Scientist: The target is an archaeal DUF3303 domain-containing protein: MLVMQAVKHPADLCPAYNEKYRAMTVEWYEKIEQLASKHGVKFLGSYSDHMAHIVFALYDTPSMDSLLKMFAEPEMSAPLAFCKGRVFPVYDHKTTLSMIKK

The starting nanobody, numbered sequentially along its chain: EVQLQASGGGLVQAGGSLRLSCAASGSNIRVSYWAWYRQSPGKERELVAKSTEDGTTYADSVKGRFTISNDAAKNTVDLQMNSLKPEDTAVYYCNALIFQDTPGSIDMFNVWGQGTQVTVSS

All structures and binding changes here are computed predictions, not measurements.

Would you expect F99M and I106W, both in CDR3, to loosen the binder's hold?

Colleague: Yes, the predicted hold loosens. Originally, binder F99 rests on target L68, while I106 contacts target M64 and L68 and makes a backbone hydrogen bond to V87. M99 instead meets M64, and W106 spreads across target M1, V3, M64, V87, F88 and P89 without that bond. The pose shifts, perhaps to accommodate the bulky ring. We keep the starting design as the current lead.

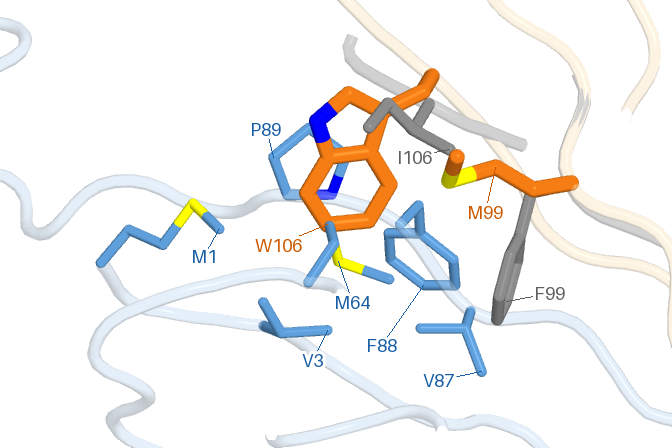
I106W and F99M near target M64, V87 and F88, with the old binder overlaid on the new pose: old side chains gray, new ones orange, target residues blue. Throughout, dashed lines are the polar contacts of just the one model drawn; the discussion ignores those that don't recur across predictions.

Scientist: True or false: with I106L and M108E in CDR3, the binder is predicted to bind less well than the current lead.

Colleague: True, far less well, and no reliable pose emerges. Binder M108 lies against target F71, G85 and V87, pairing its backbone with G85. Burying a charged glutamate on that greasy patch is probably costly, though I106L may contribute.

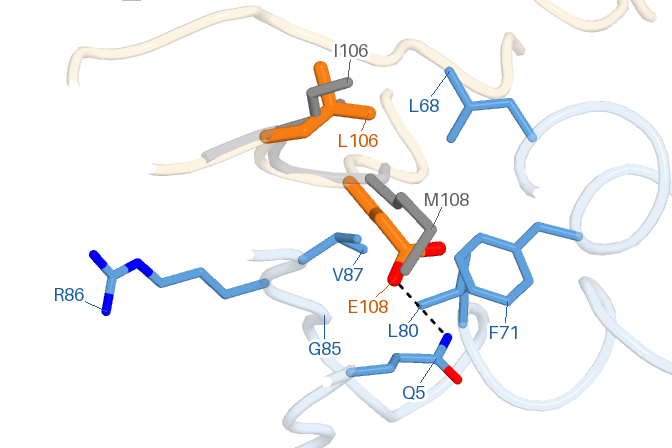
M108E and I106L beside target L68, F71, G85 and V87.

Scientist: Suppose I'm ordering a variant with S32R in CDR1, plus F99I and S105E in CDR3. Is it expected to bind better or worse?

Colleague: Far worse, with no trustworthy placement. In the current lead, binder S32 grazes target A72, F99 covers L68, and S105 lies against R86 and F88. Arginine could crowd its site, or isoleucine could fall short of L68, but this step cannot separate the swaps.

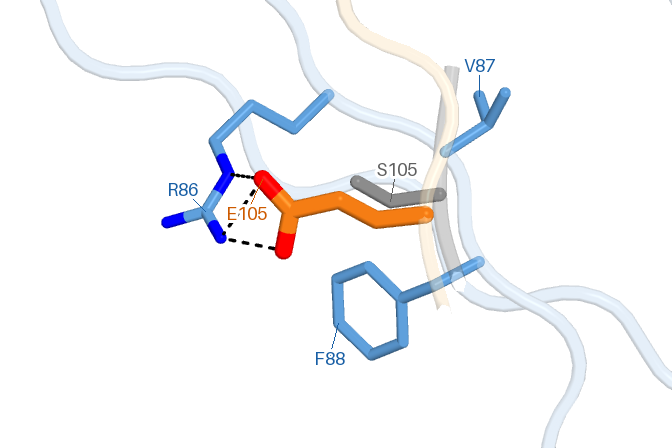
S105E near target R86, V87 and F88.

Scientist: Claim: a variant with Y33N in CDR1, F99A and I106T binds about as well as the current lead.

Colleague: False; predicted binding is much worse, and the pose is uncertain. Binder Y33 normally hydrogen-bonds to target S77, which the shorter asparagine may not reach. Alanine and threonine also offer less nonpolar surface to the target's M64 and L68.

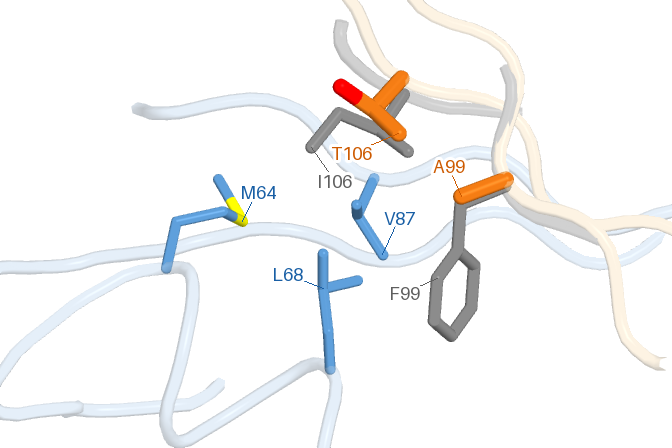
I106T and F99A, laid onto the earlier design's pose, by target M64, L68 and V87.

Scientist: Would you expect Y33P with F99Y to weaken the grip?

Colleague: Yes, the model has it weakening. Binder Y99 still contacts target L68 and adds a hydrogen bond to its backbone. But P33 rests on target A72 without the bond to S77, and binder I106 loses L68. Those losses may outweigh the new bond.

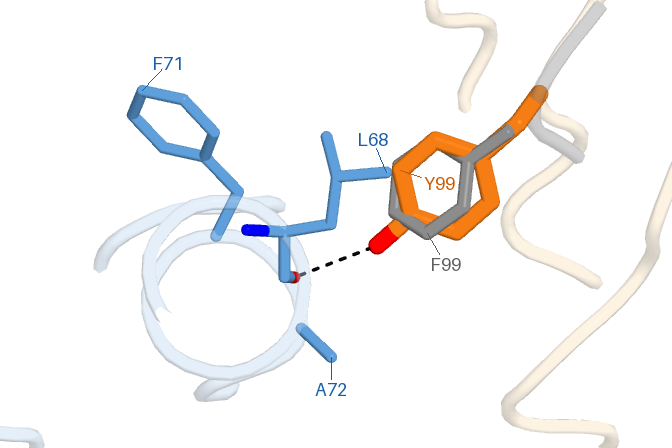
F99Y beside target L68, F71 and A72.

Scientist: True or false: S32Y with I106L lowers predicted binding.

Colleague: True, sharply, leaving no dependable pose. Tyrosine puts a large ring where serine only brushes target A72. Leucine is as greasy as isoleucine but branches differently, which might spoil the fit against target M64 and L68. Either could be responsible.

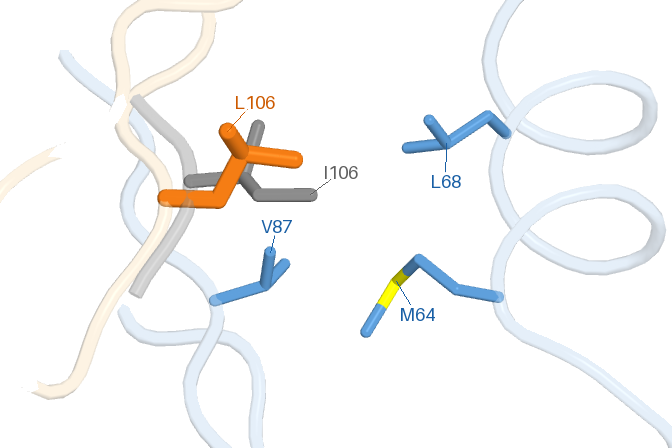
I106L near target M64, L68 and V87.

Scientist: If I order D107T, M108W and N110D together, all in CDR3, should I expect better or worse binding?

Colleague: Much worse, by prediction, and the binder cannot be placed with confidence. Threonine cannot keep binder D107's salt bridge to target R86. Tryptophan may overfill the space by target F71. Binder N110 contacts target L80 and hydrogen-bonds to the backbone of S77, and aspartate lacks its amide hydrogen-bond donor.

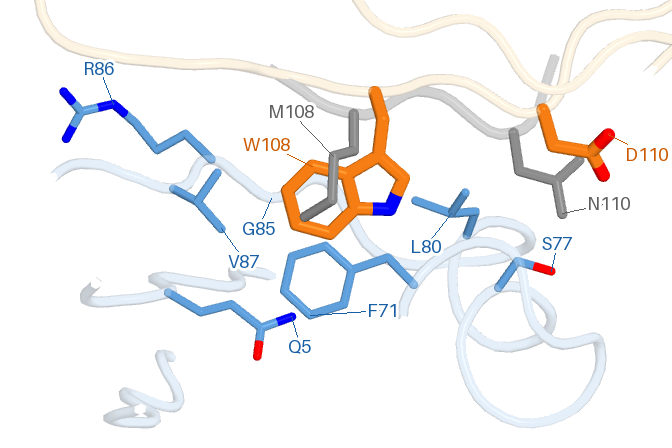
M108W and N110D among target F71, S77, L80 and V87.

Scientist: Claim: R30K in CDR1, together with S32I and I106F, leaves binding about equal.

Colleague: False; modelled binding falls a long way, with no clear pose. Binder R30 hardly reaches target L68, and lysine keeps its charge. I would sooner suspect the extra bulk at 32, beside target A72, or at 106, beside M64, but that is inference.

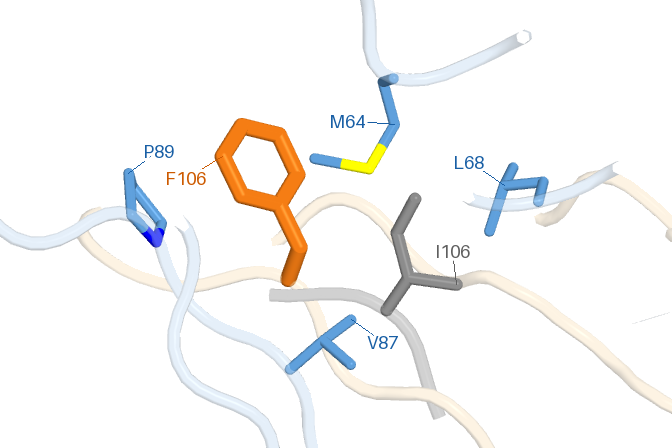
I106F near target M64, L68, V87 and P89.

Scientist: Would you expect S105E and N110M to loosen the hold?

Colleague: No, the predicted hold is about unchanged. Binder E105 gains a salt bridge to target R86 but gives up serine's contact with F88. M110 lies against target S77 and L80 without asparagine's hydrogen bond, and binder Y33 and L97 both lose S77. Gains and losses may cancel, and the current lead stays. S105E is tolerated here, so it probably wasn't the main problem in step three.

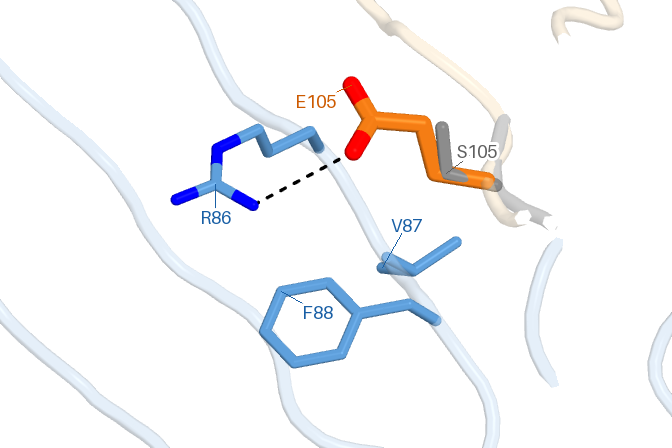
S105E beside target R86, V87 and F88.

Scientist: True or false: with Y33V, I106F and N110Y, the binder is expected to bind less well.

Colleague: True, less well, and its placement is unreliable. Valine's side chain cannot make binder Y33's hydrogen bond to target S77, while new rings must fit beside target M64 and L80. Without a firm pose, I can't say which matters most.

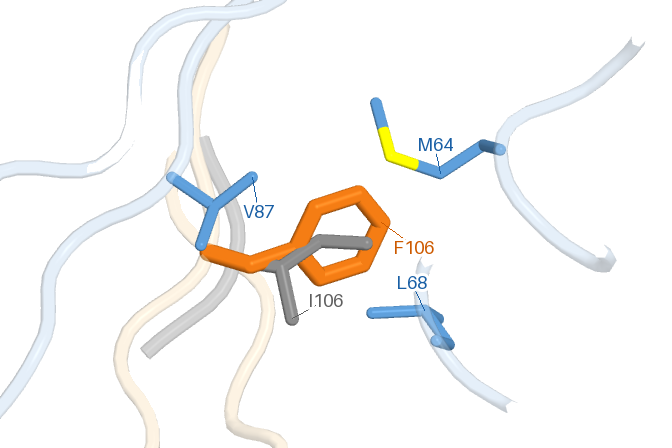
I106F alongside target M64, L68 and V87.

Scientist: What about ordering R30Y, F99Y and I106V: better or worse than the current lead?

Colleague: Worse in the prediction, again without a settled pose. All three binder positions sit by target L68. Valine shortens the reach of 106 by a carbon, and the tyrosines alter the neighboring surface. Every swap at 106 so far accompanies a loss, though always alongside other swaps.

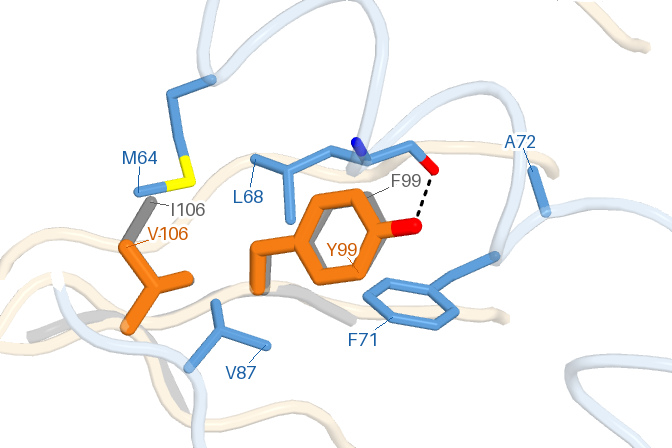
I106V and F99Y near target M64, L68, F71 and V87.

Scientist: Claim: the variant with S105G and M108Y binds about as well as the current lead.

Colleague: False; it is predicted to bind better. Binder Y108 keeps the backbone bond to target G85, lies against F71, L80, G85 and R86, and adds a hydrogen bond to Q5. Tyrosine seems suited to a greasy patch with a polar partner at its edge. G105 only skims target V87 and F88, though its flexibility might help the loop settle. Binder F109 gains target K84, while Y33 and L97 lose S77 and I106 loses L68. Both swaps carry forward as the current lead, sharing the credit.

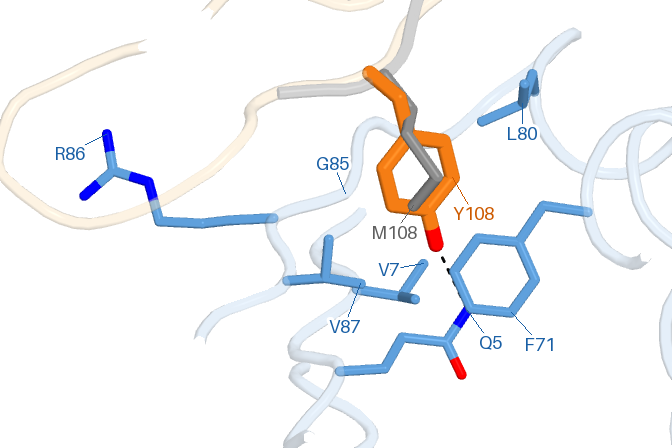
M108Y among target Q5, F71, L80, G85 and R86.

Scientist: Would you expect S32T and N110G to loosen that design's hold?

Colleague: Yes, it is modelled as looser. Threonine grazes target A72 just as serine does, but glycine nearly abandons asparagine's contact with target L80. Binder L97 picks up L80, apparently without compensating. Binder D54 also comes near target E73, pairing two negative charges.

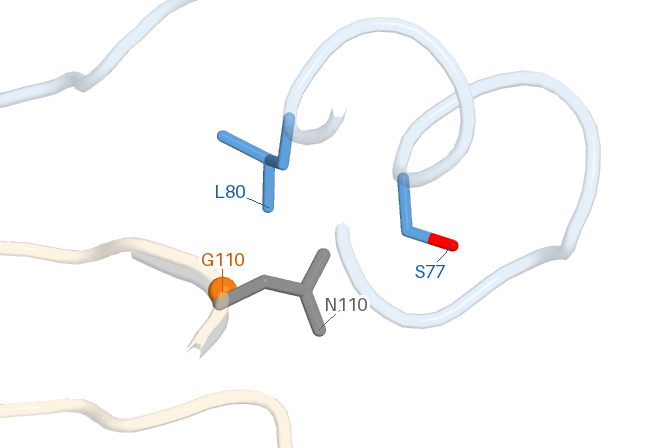
N110G beside target S77 and L80.

Scientist: True or false: adding S32G, G104E in CDR3 and N110L reduces predicted binding.

Colleague: False; the prediction improves. Binder E104 rests against target R86, which glycine scarcely reaches. The charges are complementary, though no salt bridge appears. L110 keeps the contact with target L80, now leucine against leucine, and G32 still just brushes A72. Elsewhere, binder I106 regains target L68, and D54 forms a salt bridge with K38, although it sits near E73. No single swap can be credited, and all three join the current lead.

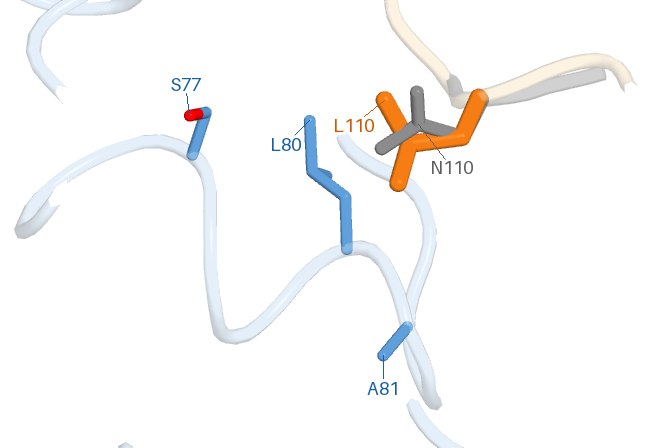
N110L near target S77, L80 and A81.

Scientist: If I order E53D and D54E in CDR2, with D101T in CDR3, is predicted binding better or worse?

Colleague: Neither, it's about the same. Shortening binder E53 loses its salt bridge to target K69. E54 keeps both the bridge to target K38 and the awkward closeness to E73, while 101 has no consistent contact either way. Binder I106 gains side-chain contact with target V87. The K69 bridge seems dispensable here, and the current lead stands.

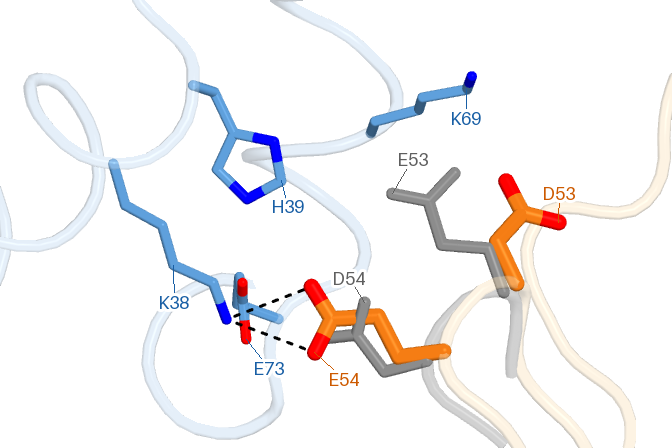
D54E and E53D near target K38, K69 and E73.

Scientist: Claim: E53D and D54E, this time with T102I in CDR3, bind about as well as the current lead.

Colleague: True, about equally in the model. The CDR2 swaps behave as before, and binder I106 again gains target V87. I102 settles against target R86, which threonine only grazes, but that extra contact brings no evident net gain. None of these swaps is kept.

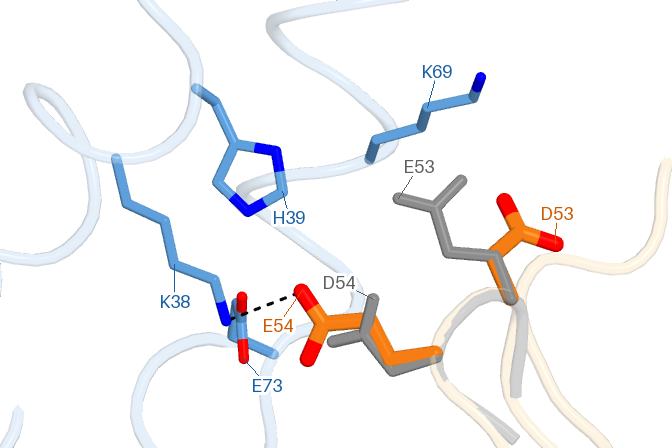
D54E and E53D by target K38, H39, K69 and E73.

Scientist: Would you expect L97S, T102Y and Y108I, all in CDR3, to weaken the hold?

Colleague: Yes, the predicted hold is far weaker. Binder I108 keeps target F71, L80 and the backbone bond to G85, and touches V87, but loses the hydrogen bond to Q5 and the ring's packing on G85 and R86. S97 gives up leucine's contact with target A72, and Y102 finds no steady partner. The losses at 97 and 108 are the likeliest causes.

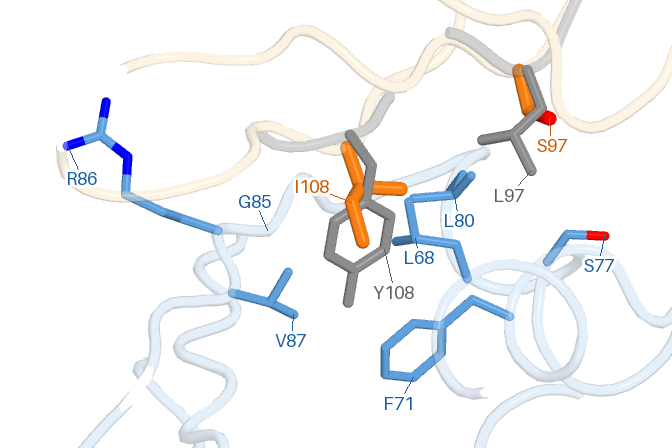
Y108I and L97S among target F71, L80, G85, R86 and V87.

Scientist: True or false: with D101T and T102I, the binder is expected to bind less well than the current lead.

Colleague: False; it is predicted to bind about as well. Binder 101 still has no steady contact, and 102 only brushes target R86, while I106 trades target L68 for V87. These positions seem peripheral, and the current lead remains.

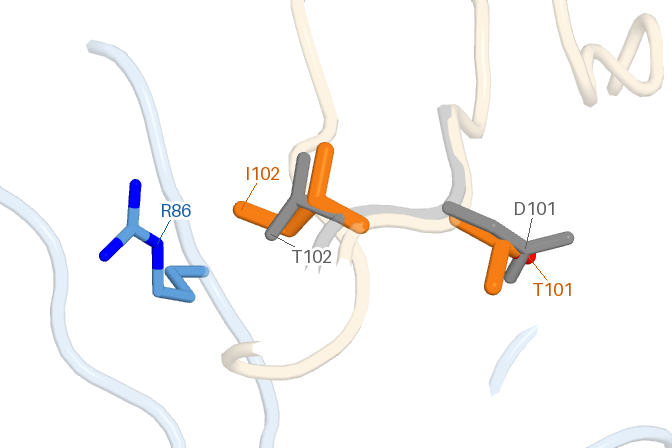
T102I and D101T near target R86.

Scientist: Which design comes out best overall?

Colleague: The one carrying S32G, G104E, S105G, M108Y and N110L. It is predicted to bind far better than the start, with moderate confidence in the modelled interface. Its sequence is: EVQLQASGGGLVQAGGSLRLSCAASGSNIRVGYWAWYRQSPGKERELVAKSTEDGTTYADSVKGRFTISNDAAKNTVDLQMNSLKPEDTAVYYCNALIFQDTPEGIDYFLVWGQGTQVTVSS

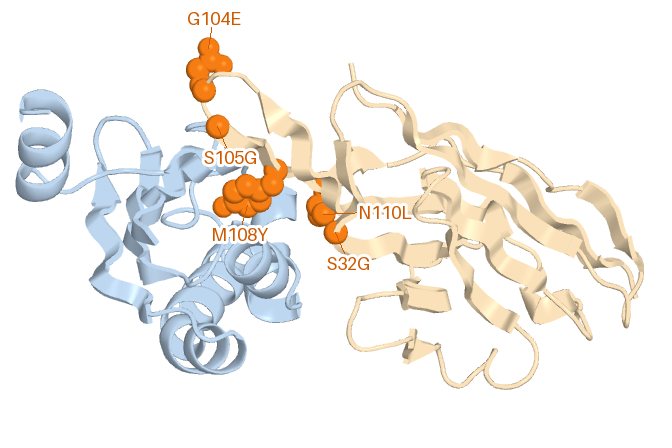
The whole final complex, with the target pale blue, the binder pale orange and side chains that differ from the start as orange spheres.

Scientist: So what does this target want from a binder?

Colleague: The predictions favor a CDR3 that pairs its backbone with the target's strand, through binder 106 to V87 and 108 to G85, while covering the neighboring helices with nonpolar side chains. That means isoleucine at 106 against target M64 and L68, phenylalanine at 99 against L68 and F71, and leucines at 97 and 110 against A72 and L80. Tyrosine at 108 both packs and reaches target Q5, while binder Y33 covers target A72 and S77, and F109 rests on K84.

Around that core, they favor acidic residues: binder D107 and E104 by target R86, and D54 by K38. Binder 53, 101 and 102 appear more forgiving, and the best design has glycine at 32 and 105.

They disfavor bulk at binder 32, replacing Y33, F99 or I106, putting charge at 108, and trimming away side chains at 97 or 110. Since every step combines swaps, each single-position preference remains an inference.